# Reading the interface of a minibinder for a DNA repair methyltransferase

The target is methylated-DNA--protein-cysteine methyltransferase from Bacillota: MQNLTRRIVLTQLGLVTLAYSQQGLYALDLPSKDPSHFRHVSQDDPPWVQLLAQQLQAYFRGEKVKFTCPIDFRDYPPFFRRVLQETQKIAYGAWRSYGWLAAAVQAPGAARAVGQAMARNRTPVVIPCHRVLRSDGTLGGFSGGLSWKERLLALEKAKGGD

The starting binder has 64 residues: MLTKEEKMNLVIEKIREIAKEEGASEEIFQKAKYIIEKLFEDGVEDVKLAIPSLKFYIKQRKAN

Backbone model:
């Protein structure tokens, strides 16, 4: 059982749900139809959580944001962790292909496995799996649904490619 | 908006107007209202942020 604290963050694009531990951010849910937790991040939360909430609010306003919170990588297979950590390096407004990311983690030809890591990313937005596309620039999968992938890319006005 | 209750009611009434404009069901409006009430019970009084956040909630729920 994970010892997780759950909070919501009010943003201009809806209620984001966070789950965190002493190790860092464990999970982030993009705005959903029925949020399960209504307690907002407050001054009772660690300073890094308060900062993350402010960063999420700025991000959803359309501001260029670099997320700085620690991430709790527990329960990820080692390959998924390597892929997610490399995904963190993809800059705001840029994108990379699944194949490029596979090569970057020393597993050329493993684009399908990279896609599985993207689908299992517990912390979308903060680990920007929405910035990972097919090589022709079309969408692939996304853990928060394709509608949200399109919205996040549009918010960033992503025009780059590898 | 002087009191917490008055701020909450302002948000609820604005969200009621938005739900009507969007053609959202009464069920969707009541869920949005419940969320607003819980947020204000927990000390969230930011009217300027609550309105667009719940507007998005209504639009997202209507689209599904």
């Amino acid at each position: 059982m994970q010892n997780l604290t759950r909070r919501i963050v009010l943003t201009q694009l809806g209620l984001v749900t966070l789950a965190y531990s002493q190790q860092g951010l464990y999970a982030l849910d993009l705005p959903s139809k029925d949020p399960s937790h209504f307690r907002h991040v407050s001054q009772d939360d660690p300073p890094w959580v308060q900062l993350l909430a402010q960063q999420l609010q700025a991000y959803f306003r359309g501001e260029k944001v670099k997320f700085t919170c620690p991430i709790d990588f527990r329960d990820y297979p080692p390959f998924f962790r390597r892929v997610l950590q490399e995904t963190q390096k993809i800059a705001y407004g840029a994108w990379r292909s699944y194949g490029w990311l596979a090569a970057a983690v020393q597993a050329p030809g493993a684009a399908r496995a990279v896609g599985q890591a993207m689908a299992r990313n517990r912390t979308p937005v903060v680990i920007p799996c929405h910035r990972v596309l097919r090589s022709d620039g079309t969408l692939g999968g996304f853990s928060g649904g394709l509608s949200w992938k399109e919205r996040l890319l549009a918010l960033e006005k992503a025009k780059g490619g590898d | 908006m002087l009191t917490k209750e008055e701020k909450m009611n302002l948000v609820i009434e604005k969200i009621r107007e938005i739900a009507k404009e969007e053609g959202a069901s009464e069920e969707i409006f009541q869920k949005a209202k419940y969320i607003i009430e819980k947020l204000f019970e927990d000390g969230v009084e930011d009217v300027k942020l609550a309105i667009p956040s719940l507007k998005f909630y209504i639009k997202q729920r209507k689209a599904n």

The site combines target strand residues I8, L10 and L15, the loop from T11 to G14, and a longer loop from P31 to H40, with helical residues Q57, R61 and R151 nearby. The binder faces it with its second and third helices. All structures and binding outcomes here are computational predictions, with no experimental measurements behind them.

Each trial makes one or two substitutions in the working design, the best so far, and is judged against it.

## The third helix and the short target loop

Trial 1. What is the expected effect of P52A on binding?

Prediction: It should enhance binding. Proline in the binder's third helix only grazes target Q12, whereas alanine packs against it. Binder Y34 also meets target S36, although binder Q60 loses a hydrogen bond and binder R61 a salt bridge. Alanine restores a backbone NH and favors helices, which may explain the gain. P52A is carried forward.

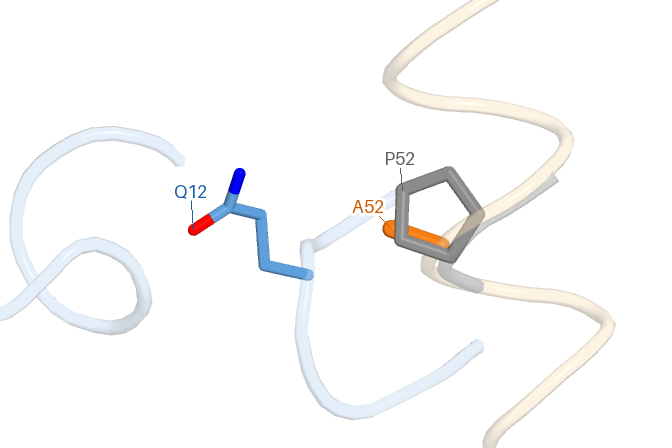
P52A beside target Q12, with the old side chain gray, the new one orange and target residues blue. These views use one predicted model apiece and draw its polar contacts as dashes; only those that persist from model to model count as bonds in the text.

Trial 2. Is F56D bad news for binding?

Prediction: No, it is neutral news. This third-helix phenylalanine touches target L13, G14, P31, W148 and R151, while aspartate reaches only L13 and G14. A restored salt bridge from binder R61 to target D34 may compensate. The working design keeps F56.

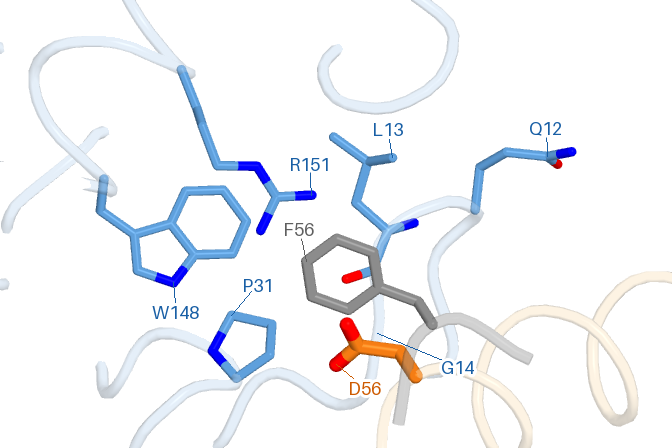
F56D with target L13, G14, P31, W148 and R151.

## Around the second helix and the target strands

Trial 3. What does K38Y do to affinity?

Prediction: Nothing meaningful; computed affinity holds steady. Lysine on the second helix has no consistent partner here. Tyrosine rests against target R39, which also gains a salt bridge from binder E41. The added contacts bring no clear benefit, and the substitution is left out.

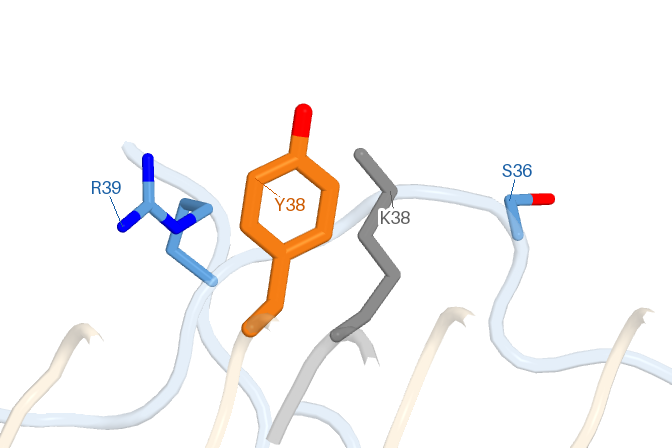
K38Y with target S36 and R39.

Trial 4. How should V44I rank against the working design?

Prediction: Level with it. Valine in the binder's connecting loop touches target H40, and isoleucine reaches target L10 as well. Either branched, nonpolar side chain seems adequate, so V44 stays.

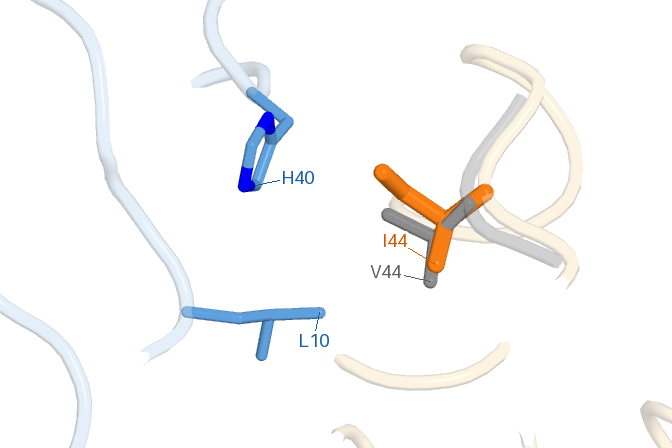
V44I with target L10 and H40.

Trial 5. What is the binding consequence of S53A?

Prediction: None. Alanine preserves this third-helix position's packing against target L10 and G14 but gives up serine's hydrogen bonds to the target backbone at T11 and G14. Those bonds may only just repay the cost of taking a hydroxyl out of water. S53 remains.

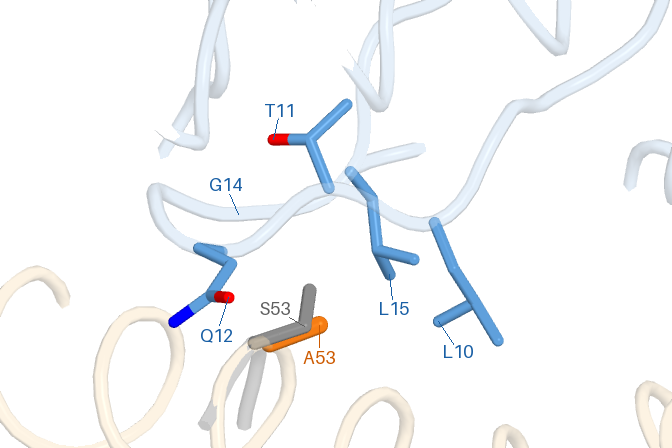
S53A with target L10, T11 and G14.

Trial 6. Is binding lost with I35M?

Prediction: No, it is preserved. Both side chains reach from the second helix to target L15, P35 and S36, suggesting that flexible methionine can cover the same largely nonpolar patch. Binder S53 adds a hydrogen bond to the target's L15 backbone, without evident gain. I35 stays.

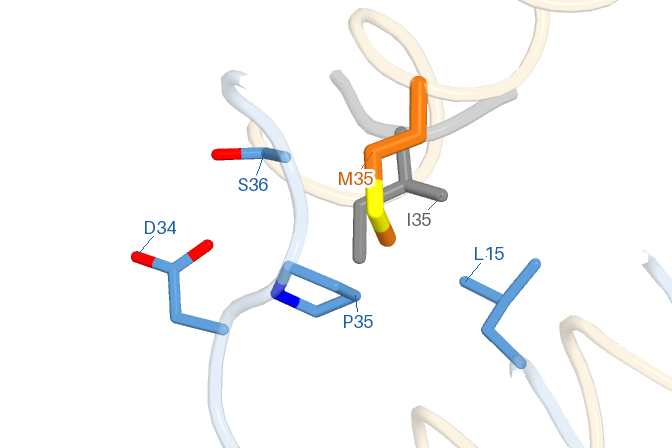
I35M with target L15, P35 and S36.

## Along the third helix

Trial 7. What effect is expected from L49Y/Q60M?

Prediction: Stronger binding. Near the helix's start, tyrosine keeps leucine's contacts with target L10 and T11, trades target Q12 for Q57, and hydrogen-bonds to target R61. At the far end, glutamine only brushes target P31, W148 and R151, while methionine settles against P31 and S32.

The second helix adjusts too: binder Y34, I35 and K38 meet target F38, as contacts with target S36, L15 and I8 drop away. Better packing at either end of the third helix could contribute, so neither substitution takes sole credit. Both are carried forward.

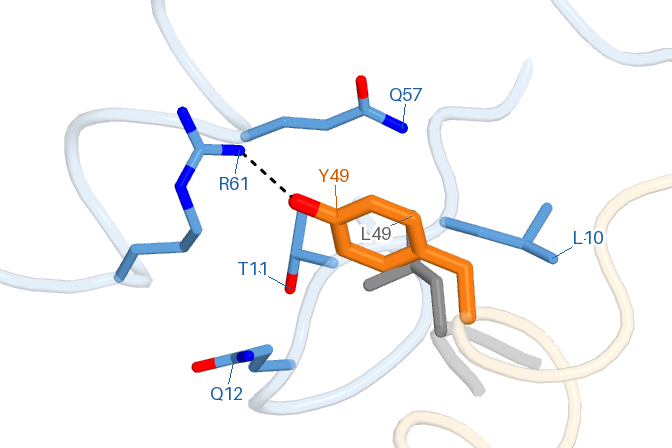
L49Y with target L10, T11, Q12, Q57 and R61.

Trial 8. Is F56G bad news for binding?

Prediction: Yes, binding suffers greatly. Phenylalanine lies against target L13, W148 and R151, and the glycine variant cannot be placed reliably. Glycine may loosen the helix in this design, but lost ring contacts alone are a poor explanation, since aspartate is tolerated in trial 2. The variant is set aside.

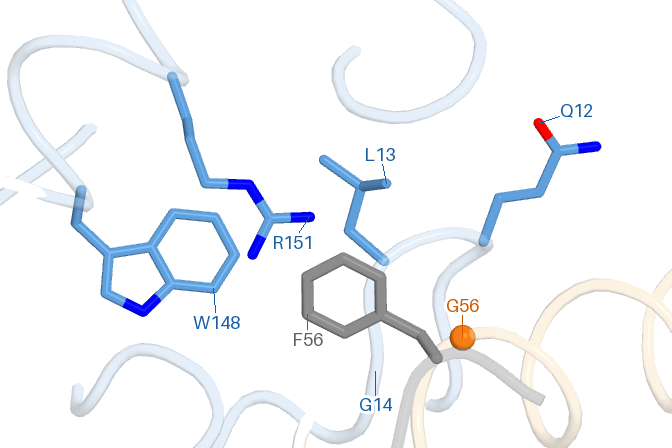
F56G with target L13, W148 and R151.

Trial 9. What does A50F/F56M do to affinity?

Prediction: It lowers modelled affinity sharply. Binder A50 sits just within reach of target L10, and binder F56 covers target L13, W148 and R151. No dependable arrangement emerges for the variant. A ring at position 50 may crowd the interface, though its effect cannot be separated from the methionine's. Neither is kept.

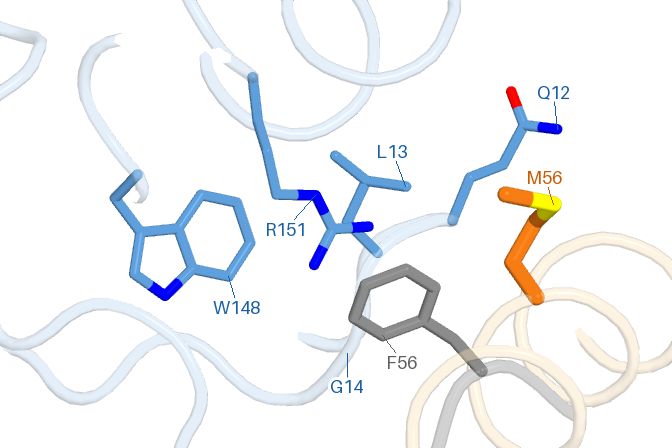
F56M with target L13, W148 and R151.

## The long target loop and its neighbors

Trial 10. Where should I35F/A50L rank against the working design?

Prediction: Far below it. Binder I35 now packs against target P35 and F38, while A50 skims target L10. Both replacements are bulkier and might overfill their spaces, but the modelled complex is too uncertain to show this or single out either. Both are dropped.

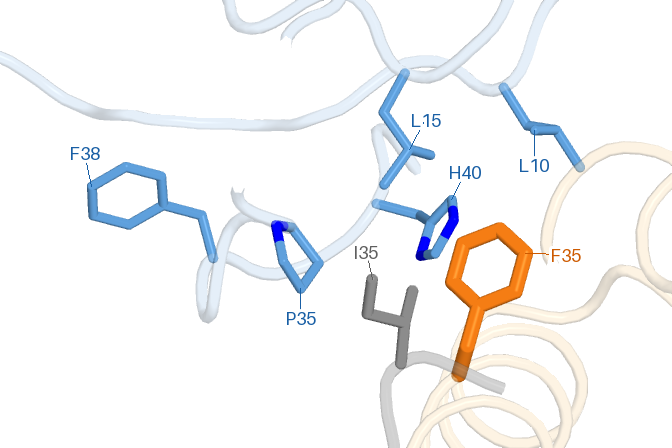
I35F with target L15, P35 and F38.

Trial 11. Which word describes the effect of D42L on binding?

Prediction: Decline, and a large one. This second-helix aspartate touches target R39 and hydrogen-bonds to both the backbone and side chain of target H40. Leucine's side chain cannot make such bonds, which plausibly explains why the variant finds no convincing fit. D42 stays.

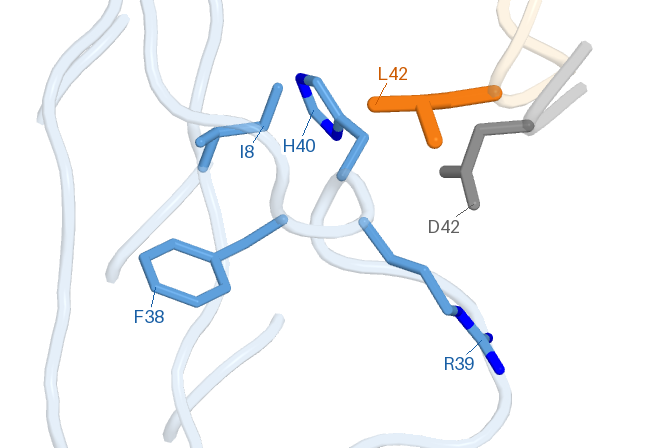
D42L with target F38, R39 and H40.

Trial 12. Is binding lost with I35G/M60L?

Prediction: Yes, it declines steeply. Glycine removes the side chain that meets target P35 and F38, and leucine reshapes the one against target P31 and S32. Lost packing and a floppier second helix are reasonable suspects, but the new contacts are uncertain and neither substitution is tested alone. The working design is unchanged.

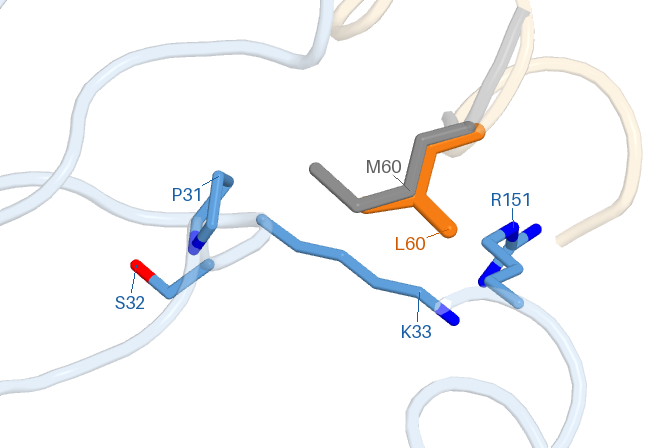
M60L near target P31 and S32, with the variant overlaid on the earlier design's pose.

## Around target L10 and Q57

Trial 13. What is I35R/Y49K expected to do to binding?

Prediction: Diminish it greatly. Arginine brings charge to the binder position facing nonpolar target P35 and F38. Lysine removes the ring that meets target L10, T11 and Q57, and puts a positive charge near target R61. Either could be costly, and there is no trustworthy structure to decide between them. Neither is retained.

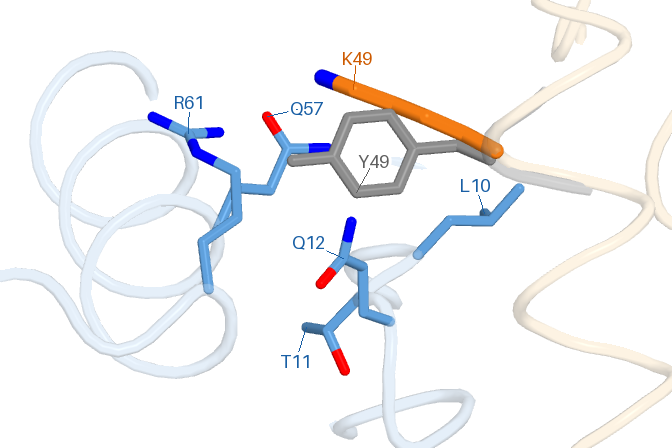
Y49K near target L10, Q57 and R61, with the variant overlaid on the earlier design's pose.

Trial 14. Is Y49H bad news for binding?

Prediction: No, good news: binding rises. Histidine holds on to target L10 and Q57 but loses tyrosine's contact with target T11 and its hydrogen bond to target R61. Binder L39 gains packing against target F38. The hydrogen bond thus looks dispensable, and a smaller ring may let the binder seat better. Y49H joins the working design.

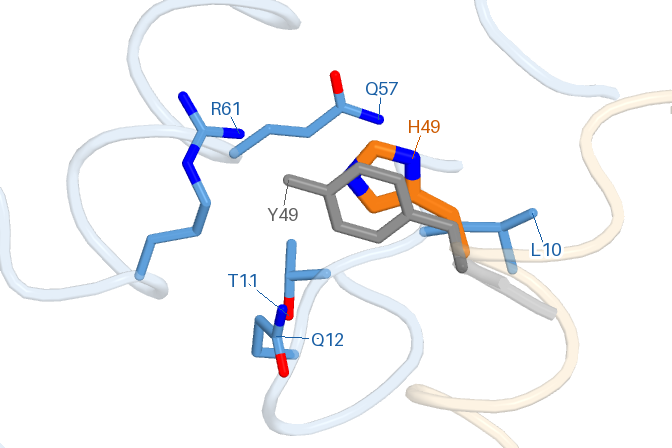
Y49H with target L10, T11, Q57 and R61.

Trial 15. What does V44E/L54A do to affinity?

Prediction: Computed affinity falls a long way. In the binder's loop, V44 touches target L10 and H40, while L54 on the third helix scarcely reaches target L15. The variant's placement is unresolved. Glutamate may be unwelcome beside a leucine, or alanine may weaken the binder's internal packing. Both are discarded.

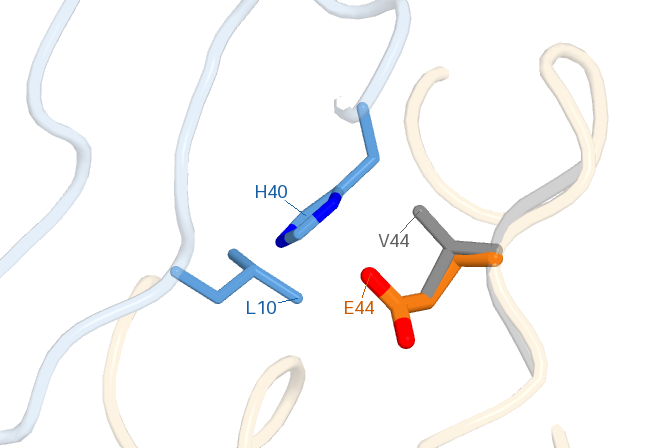
V44E near target L10 and H40, with the variant overlaid on the earlier design's pose.

Trial 16. How should A50D rank against the working design?

Prediction: Far below it. Where alanine lightly touches target L10, aspartate hydrogen-bonds to target Q57, and the binder shifts. Its K38, L39 and D42 gain packing against target H40, but I35 leaves target P35 and F38, and K38 also leaves target F38. Accommodating a charge here seems to cost more than the new bond returns. A50 stays.

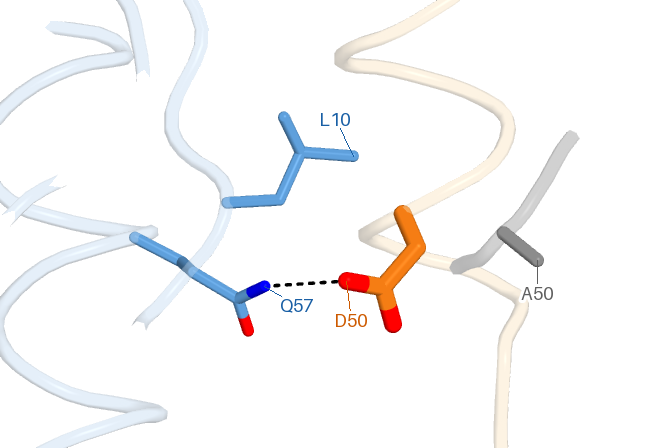
A50D near target L10 and Q57, with the old binder overlaid on the new pose.

## Across the two binding helices

Trial 17. What follows from F56G now that the binder carries H49?

Prediction: Improvement. The ring's contacts with target L13, W148 and R151 give way to faint ones with target Q12, L13 and G14. Elsewhere, binder I35, S53 and M60 gain packing against target L15, L10 and P31, respectively, while V44 leaves target H40.

Removing bulk may let the neighbors settle closer. Yet the parent in trial 8 differs only in having Y49, and the contacts do not explain so strong a reversal. This time F56G is carried forward.

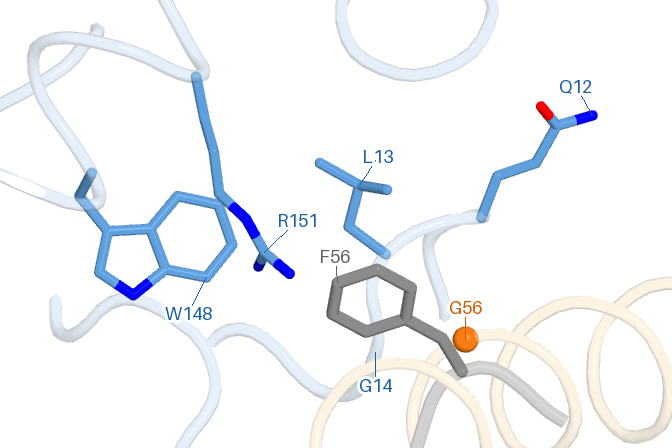
F56G with target Q12, L13, G14, W148 and R151.

Trial 18. Is binding lost with H49T?

Prediction: Yes, it drops sharply. Threonine keeps target L10 and picks up T11 and Q12, but loses target Q57. The second helix gains some contacts while losing the salt bridge from binder K31 to target D34, I35's packing on target L15 and K38's on target F38. A short, branched side chain may seat the binder less favorably. H49 stays.

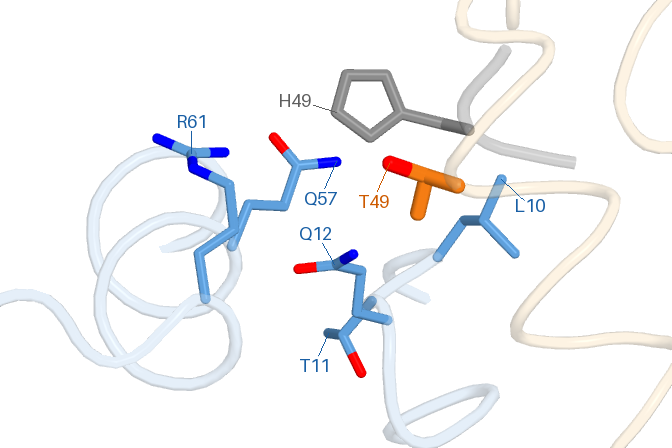
H49T with target L10, T11, Q12 and Q57.

Trial 19. What is the expected effect of L39I?

Prediction: Much weaker binding. Leucine on the second helix spans target I8, L10 and F38, whereas isoleucine reaches only I8 and L10. Binder K38 and D42 also lose target F38, and new contacts from binder V44 and Y57 do not compensate. Branching closer to the backbone probably spoils the fit. L39 is retained.

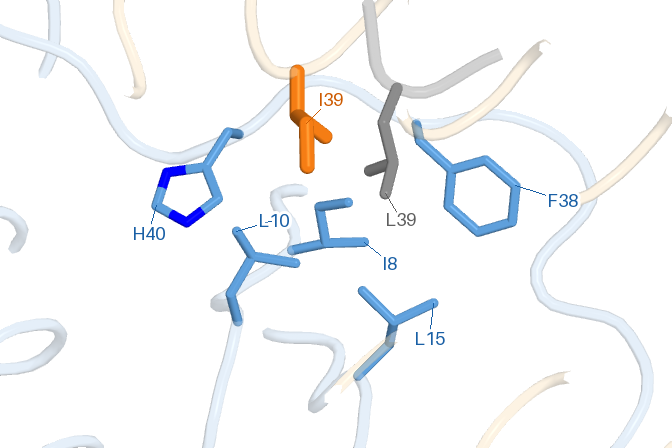
L39I with target I8, L10 and F38.

## The whole interface

The best design comes from trial 17, carries L49H/P52A/F56G/Q60M, and is predicted to bind far better than the start.

Its sequence is: MLTKEEKMNLVIEKIREIAKEEGASEEIFQKAKYIIEKLFEDGVEDVKHAIASLKGYIKMRKAN

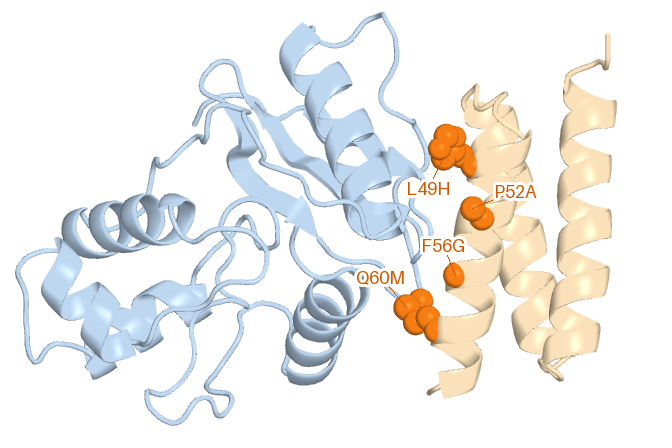
The final complex, with the target pale blue, the binder pale orange and side chains that differ from the start as orange spheres.

On the binder's second helix, the predictions favor well-fitted nonpolar side chains: isoleucine at 35 against target L15, P35 and F38, and leucine at 39 across target I8, L10 and F38. Methionine is tolerated at 35 in an earlier design. Charged residues flank this patch, with K31 pairing with target D34 and aspartate preferred to leucine at 42. Valine or isoleucine suits loop position 44.

On the third helix, they favor histidine at 49 against target L10 and Q57, alanine at 50 and 52, and a small residue at 53. Binder Y57 and R61 rest on target K33, and M60 covers target P31 and S32, although its own contribution is never isolated. Glycine at 56 is favored with H49 but strongly disfavored with Y49.

The predictions argue against isoleucine at 39, threonine at 49 and aspartate at 50. Paired substitutions also caution, less conclusively, against bulk at 50, charge at 44 or 49, and a ring, charge or glycine at 35. Overall, they favor keeping both helices seated around target L10 and F38 over simply adding contacts.